Our target is a DUF7079 family protein from Xanthomonadales, or possibly one domain of it.

The target sequence: MDARARMDLWEAFSDFFLDTELDEITFQHAARVVRRSGATRDEAEGVLWNEVFPVLYWNPQSVAGEWAGRPREWLVAHIRPSEGPARKVGPAWIVQEVEGCWEKVLEHLGSHA

The starting minibinder: SAREIFKEFVRLFLENDGDLSKIDLETVRVIAEMIKSGEAAELAKGVPSIEGFYNLMARLVLRHVRENQ

This is the structural model for those sequences.
Amino acid sequence: MDARARMDLWEAFSDFFLDTELDEITFQHAARVVRRSGATRDEAEGVLWNEVFPVLYWNPQSVAGEWAGRPREWLVAHIRPSEGPARKVGPAWIVQEVEGCWEKVLEHLGSHA
Amino acid sequence: SAREIFKEFVRLFLENDGDLSKIDLETVRVIAEMIKSGEAAELAKGVPSIEGFYNLMARLVLRHVRENQ
């Protein structure tokens, strides 16, 4: 998976850490990015859990009263590639929420698509 | 007070590992309204245990209320 495709995954997966209700548009978009990246499901899951999650699961700006999102330049500056199987390290209730997001992405990828 | 209600909710939320079904639904509904108004975000600034996780907690609360109309 090339560097641009990995950064596209970072941006798409960063939406899972918003304070707004997530909708099917969010998961459909993430699924399209996964397809375009050429990543396998396991590779994309690794990007989510090993690269995006450890950077974004704790967000001291979540209470700032503003929702700015993280611009692509910020993500590129703070997220690092980390190969290997998914490593889910964090509070159980947060891990469970993000697992739910990933399962919805898988639904849009489909076992037959 | 709103502050004391919010702090007690955070205590219960963390004690129950985020399982909102273990918390009185009317309490969760009060918190949901504070989230919608922006008051909960202001109160969370003074609660280090949840401050960095506020966005995810808020999403869980709003979803729970919607699902338990």

Every structure and outcome here is a computed view of the interface, and none was measured in a lab.

We began with F13L, in the binder's first helix, where the phenylalanine rested against the target's W93. This variant was predicted to bind far more weakly, and it had no reliable placement on the target. Leucine is hydrophobic too, so the flat aromatic ring was probably what mattered.

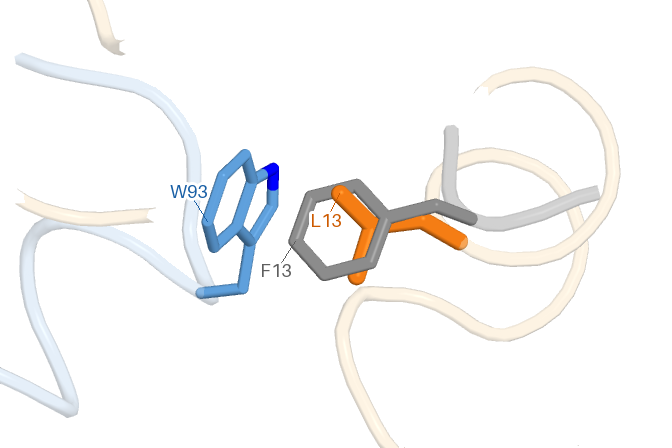
F13L beside the target's W93, with the old side chain in gray, the new one in orange and the target in blue. Only one of the repeated predictions is pictured each time, with dashes for its possible hydrogen bonds; the discussion ignores those that don't recur across predictions.

Next came G18V, at a loop glycine of the binder that only grazed the target's W93. Predicted binding was much weaker, and the complex became uncertain. Glycine allows backbone angles that valine resists, and the loop may have needed them.

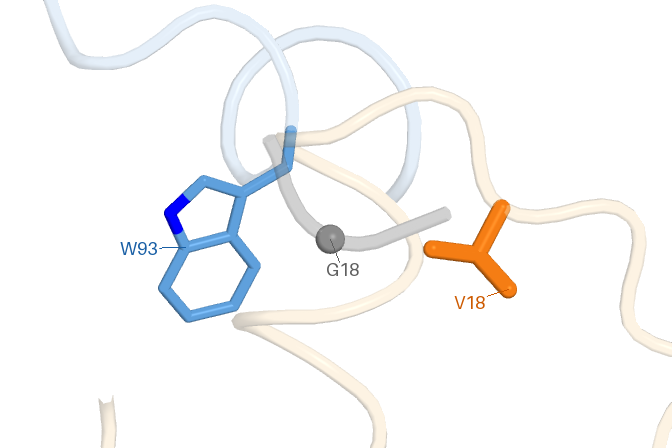
G18V near the target's W93, with the variant laid onto the earlier design's pose.

F53N and R63P arrived together. The binder's loop residue F53 lay against the target's Y57, W58, W93 and I94, while R63, in helix 4, formed a salt bridge with the target's E97. The pair was predicted to bind more weakly, with no dependable pose. A polar group in a hydrophobic patch could have been responsible, as could a proline within a helix.

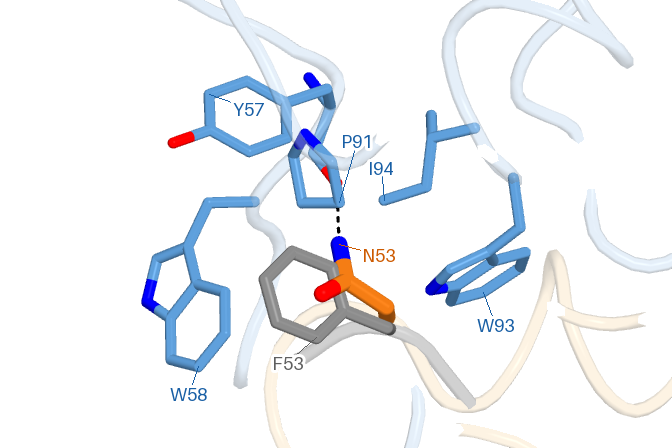
F53N with the target's Y57, W58, P91, W93 and I94.

In the binder's helix 3, A44M lengthened an alanine that just brushed the target's V63. Predicted affinity fell sharply, and no clear docking position emerged. Perhaps there was too little room for methionine.

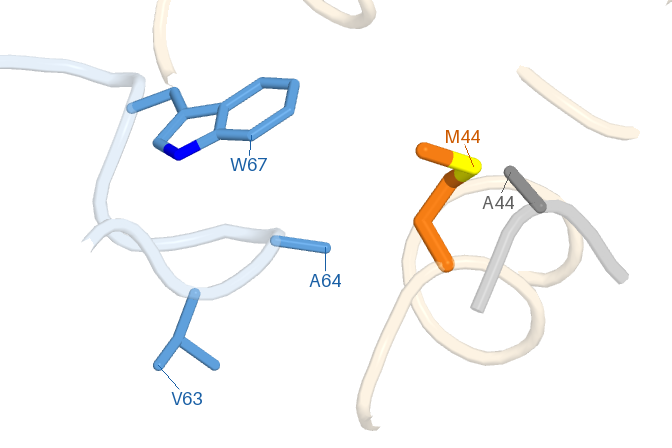
A44M with the target's V63, A64 and W67.

Another variant combined D17I, in a binder loop, with L62K, in helix 4. D17 had made only glancing contact with the target's W93, and L62 with its E21. This design was predicted to bind far more weakly, and its position was unresolved. Isoleucine may have disturbed the loop, but we could not separate the two mutations.

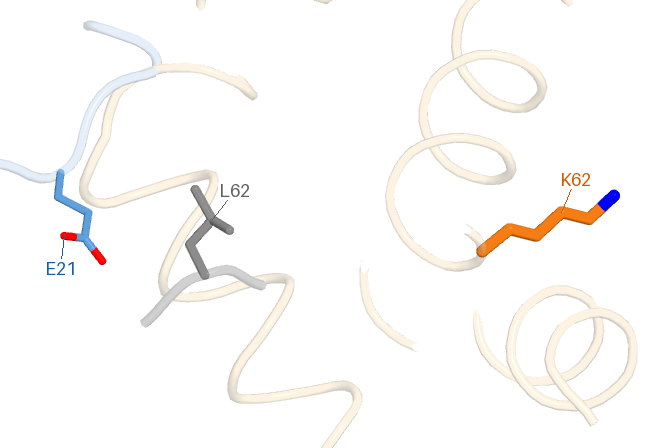
L62K near the target's E21, with the variant laid onto the earlier design's pose.

Back in helix 1, F13N replaced the ring against the target's W93 with a small amide. The prediction was for much weaker binding, without a trustworthy pose. Like leucine, asparagine presumably could not supply the broad face that met the tryptophan.

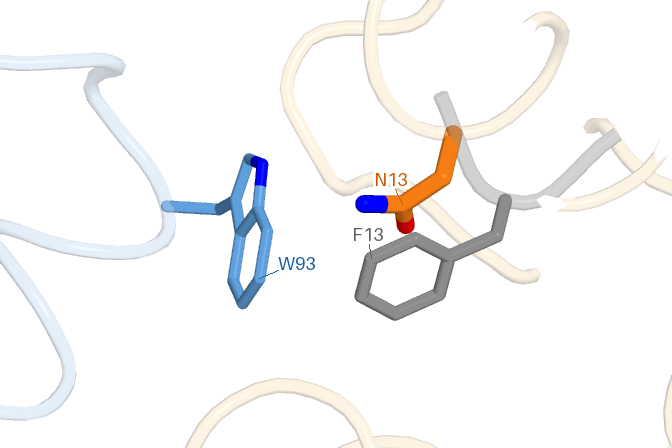
F13N beside the target's W93.

Then came E51V. This loop glutamate of the binder touched the target's V63 and made a backbone hydrogen bond to its S62. The variant was predicted to bind more tightly and became the best design so far. The valine nestled against the target's P60 and V63, although the hydrogen bond disappeared, as did the contact between the binder's Y54 and S62. A small nonpolar side chain likely suited those nonpolar neighbors better than a charge did.

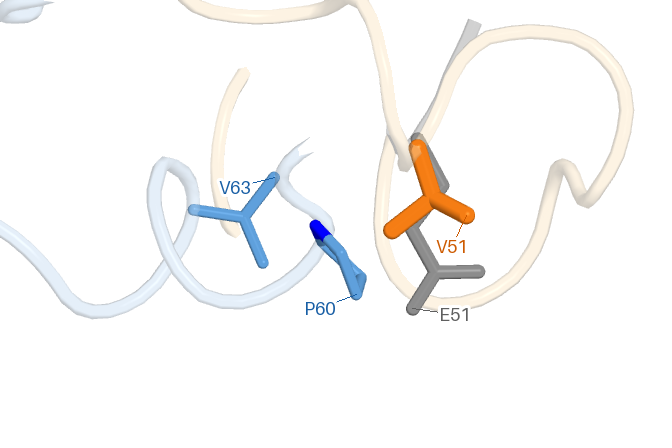
E51V with the target's P60 and V63.

On that background, R59V changed a busy residue in helix 4. The arginine hydrogen-bonded to the backbone of the target's F16 and L18, leaned on L22 and E97, and formed a salt bridge with E97. Predicted binding dropped steeply, leaving no credible pose. Valine has neither the reach nor the polar groups for that network, which probably explains the loss.

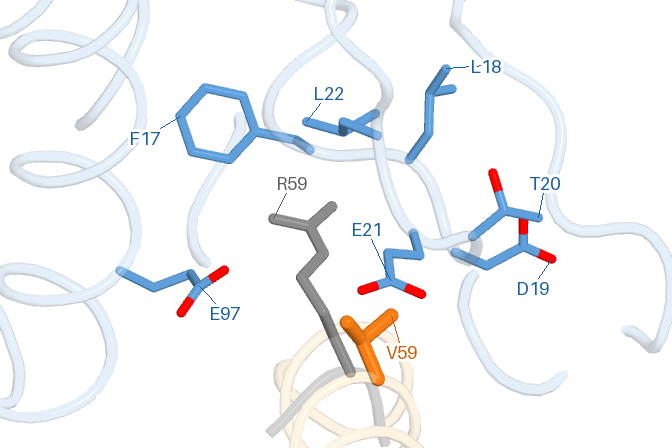
R59V with the target's F17, L18, D19, T20, E21, L22 and E97.

R59Y put a larger residue in place of the same arginine, with its backbone hydrogen bonds and its bridge to E97. It too was predicted to bind far more weakly, and could not be placed with certainty. Evidently bulk and one hydroxyl were no substitute for a positive group with several hydrogen-bond donors.

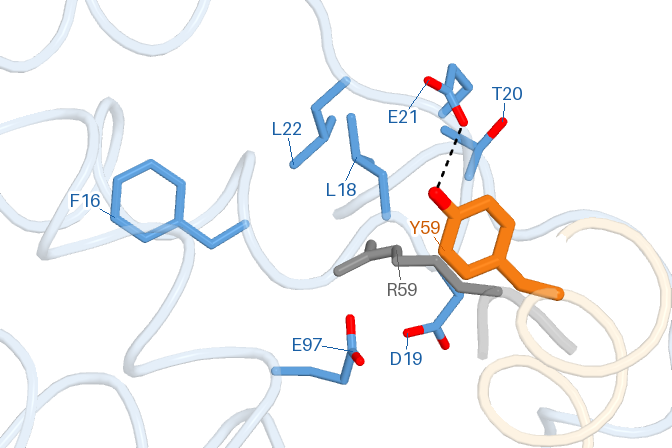
R59Y with the target's F16, L18, D19, T20, E21, L22 and E97.

S49E altered a binder loop serine that had no lasting contact with the target. Tighter binding was predicted, so the mutation was carried forward. The glutamate made no lasting contact either, and the binder's A41 lost touch with the target's V63. The contacts did not explain this gain.

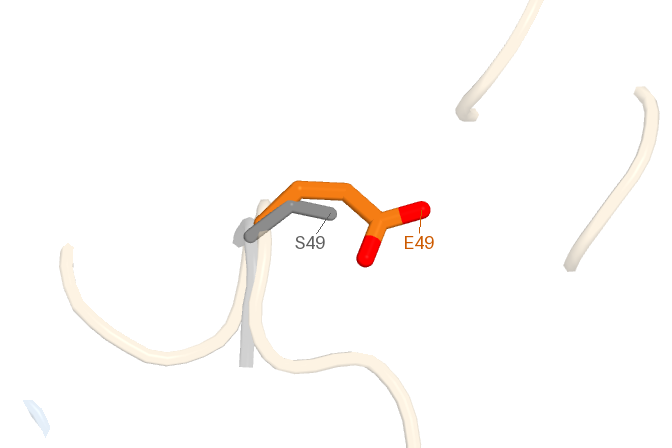
S49E, with no target residue close enough to be drawn.

R63M removed the helix 4 arginine that paired with the target's E97. Compared with the best design so far, it was predicted to bind much more weakly. The methionine lay against the target's E21 instead. Elsewhere the binder's F53, L56 and R59 picked up the target's P91, F17 and T20, respectively, while its M57 left W93. Those new contacts apparently could not make up for the missing charge pair.

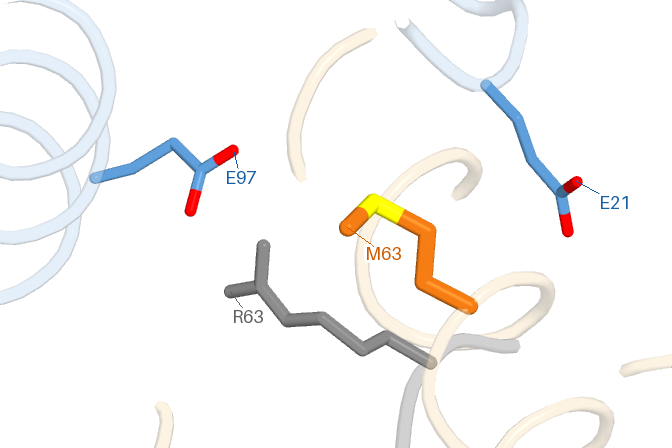
R63M with the target's E21 and E97.

F13Y added a hydroxyl to the binder's ring beside the target's W93. Predicted affinity went down. The tyrosine still met W93, and the binder's A41 regained the target's V63, so the contacts showed no obvious cause. The hydroxyl may have been awkward in a tight, nonpolar space.

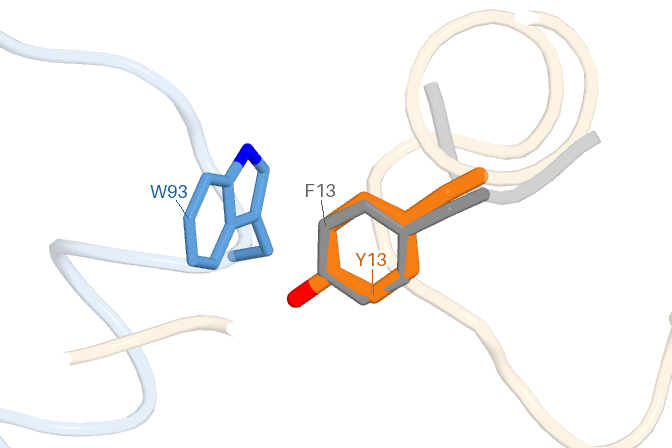
F13Y beside the target's W93.

F13W offered W93 a larger ring system in place of that same phenylalanine. This variant was predicted to bind far more weakly. The new tryptophan did reach W93, but the binder's M57 no longer did. Together, the four substitutions suggested that this spot needed an aromatic ring of just phenylalanine's size.

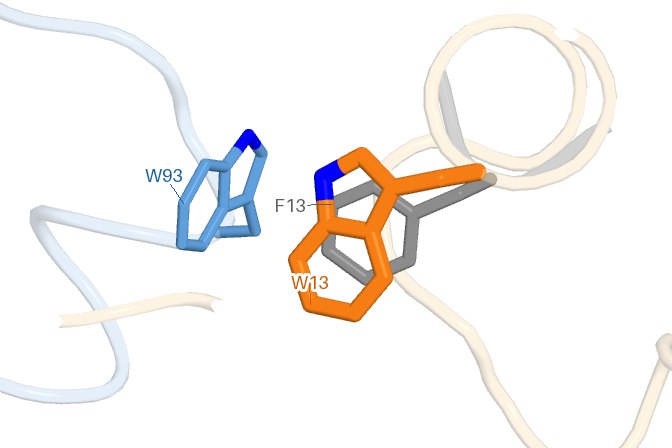
F13W beside the target's W93.

With F53P we returned to the binder's loop phenylalanine, which covered the target's Y57, W58, W93 and I94. The variant was predicted to bind more tightly, and it took over as the best design so far. Proline gave up Y57 but kept the other three. The binder's L14 also reached W93, its A41 reached V63, and its N55 reached L18. Proline may have steadied the turn into helix 4 while keeping the patch nonpolar, which the earlier asparagine would not have done.

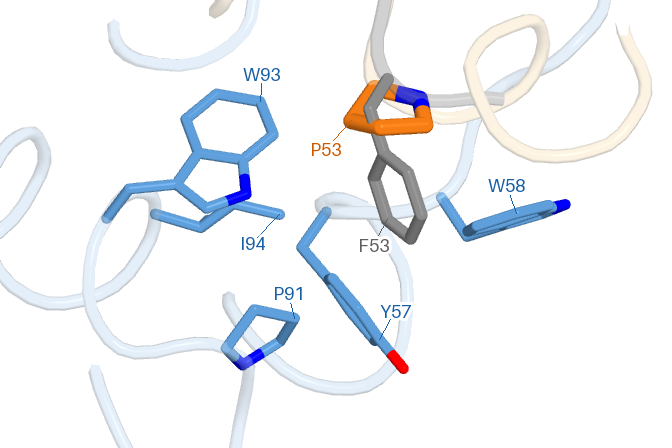
F53P with the target's Y57, W58, P91, W93 and I94.

K36R, in helix 2, was then paired with L62K, in helix 4. Neither of the original binder residues had a persistent target contact in this design. Predicted binding tightened, and both mutations were kept. R36 stayed clear of the target, whereas K62 formed a salt bridge with the target's D19 and a hydrogen bond to its backbone. The binder's R66 also settled against E21, and its N55 left S62. The lysine beside an acidic loop was the natural explanation, though it was never tested alone. In hindsight, D17I looked the likelier cause of the earlier pair's loss, allowing for the different background.

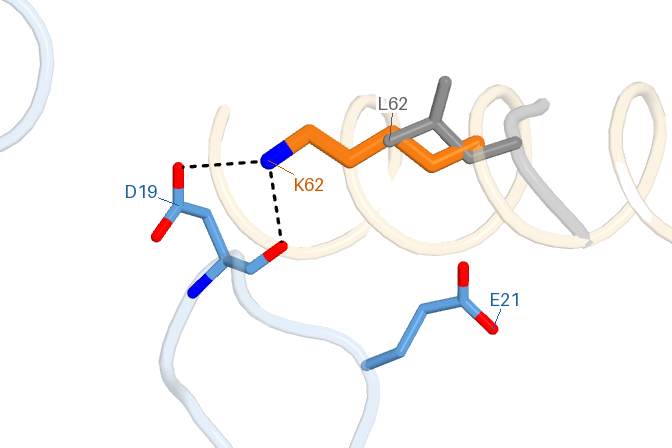
L62K with the target's D19 and E21.

M57T shortened a helix 4 methionine that lay on the target's W93. Predicted binding was essentially unchanged, and the mutation was not kept. Threonine only skimmed W93, the binder's L56 lost the target's I94, and its R59 added packing against T20. With several other binder residues around W93, the methionine seemed dispensable.

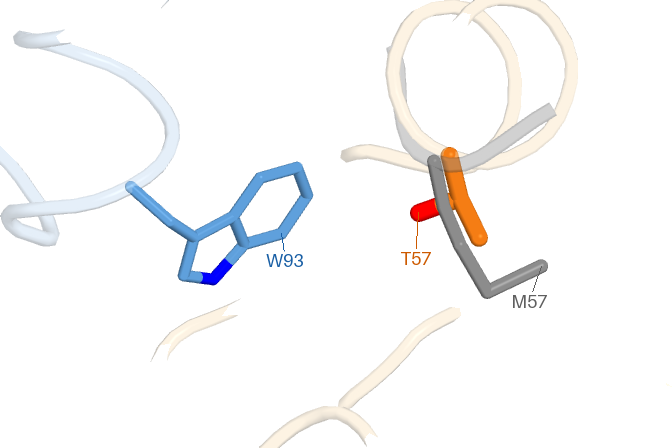
M57T beside the target's W93.

R59E reversed the charge of the binder arginine that now hydrogen-bonded to the backbone of the target's F16, L18 and T20, touched L22 and bridged to E97. The result was far weaker predicted binding. Glutamate merely rested against E21. Although the binder's N55 regained S62, its L56 lost F17 and its K62 lost both links to D19. A carboxylate cannot donate those hydrogen bonds, and the acidic surroundings probably repelled it.

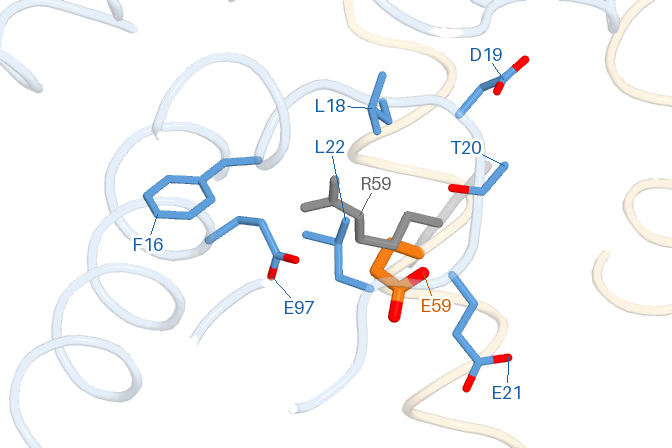
R59E with the target's F16, L18, D19, T20, E21, L22 and E97.

R66H changed an arginine near the end of the binder's helix 4, which touched the target's E21 and formed a salt bridge with it. The variant was predicted to bind about as tightly as the best design so far, which stayed in place. Histidine held no regular contact with the target, so this peripheral bridge probably contributed little.

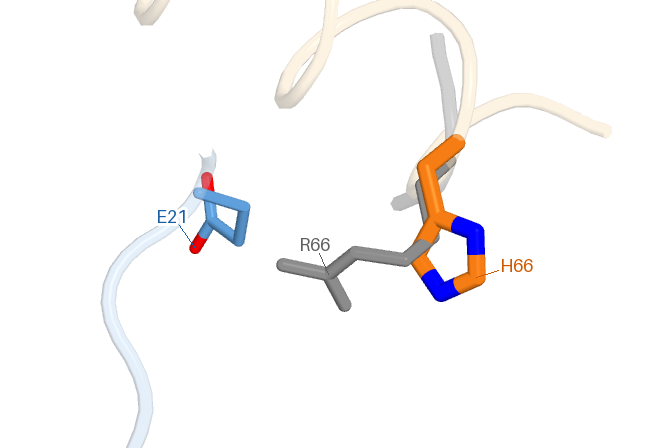
R66H near the target's E21.

The best design overall carried K36R, S49E, E51V, F53P and L62K. It had a confidently modelled interface and was predicted to bind far more tightly than the starting binder.

Its sequence: SAREIFKEFVRLFLENDGDLSKIDLETVRVIAEMIRSGEAAELAKGVPEIVGPYNLMARLVKRHVRENQ

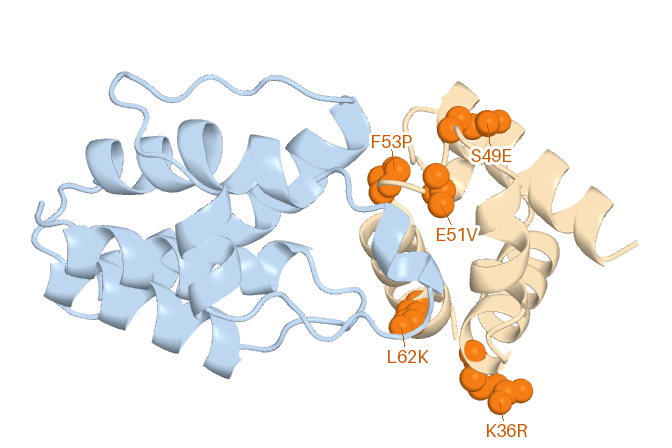
The whole final complex, with the target in pale blue, the binder in pale orange and the side chains that differ from the start as orange spheres.

So what does this target want? Around its W58, W93 and I94, the predictions favored a closely fitted nonpolar surface, with phenylalanine at binder position 13 and proline at 53, supported by L14, I50, L56 and L60. Against the target's P60 and V63, they favored valine over glutamate at binder position 51. Next door, the binder's G52 and N55 hydrogen-bonded to the backbone of the target's N59 and F17, though neither was varied.

Toward the target's acidic loop and E97, the predictions favored positive charge. That meant arginine at binder position 59, to reach both the loop backbone and E97, arginine at 63 for E97, and probably lysine at 62 for D19. Binder positions 57 and 66 each tolerated a substitution, and glutamate at 49 helped for no visible reason.

The changes to avoid, by these predictions, were replacing the binder's F13, R59 or R63, putting a bulky residue at A44, and disturbing the loop at G18 and perhaps D17. A residue that hardly touched the target was not necessarily free to change.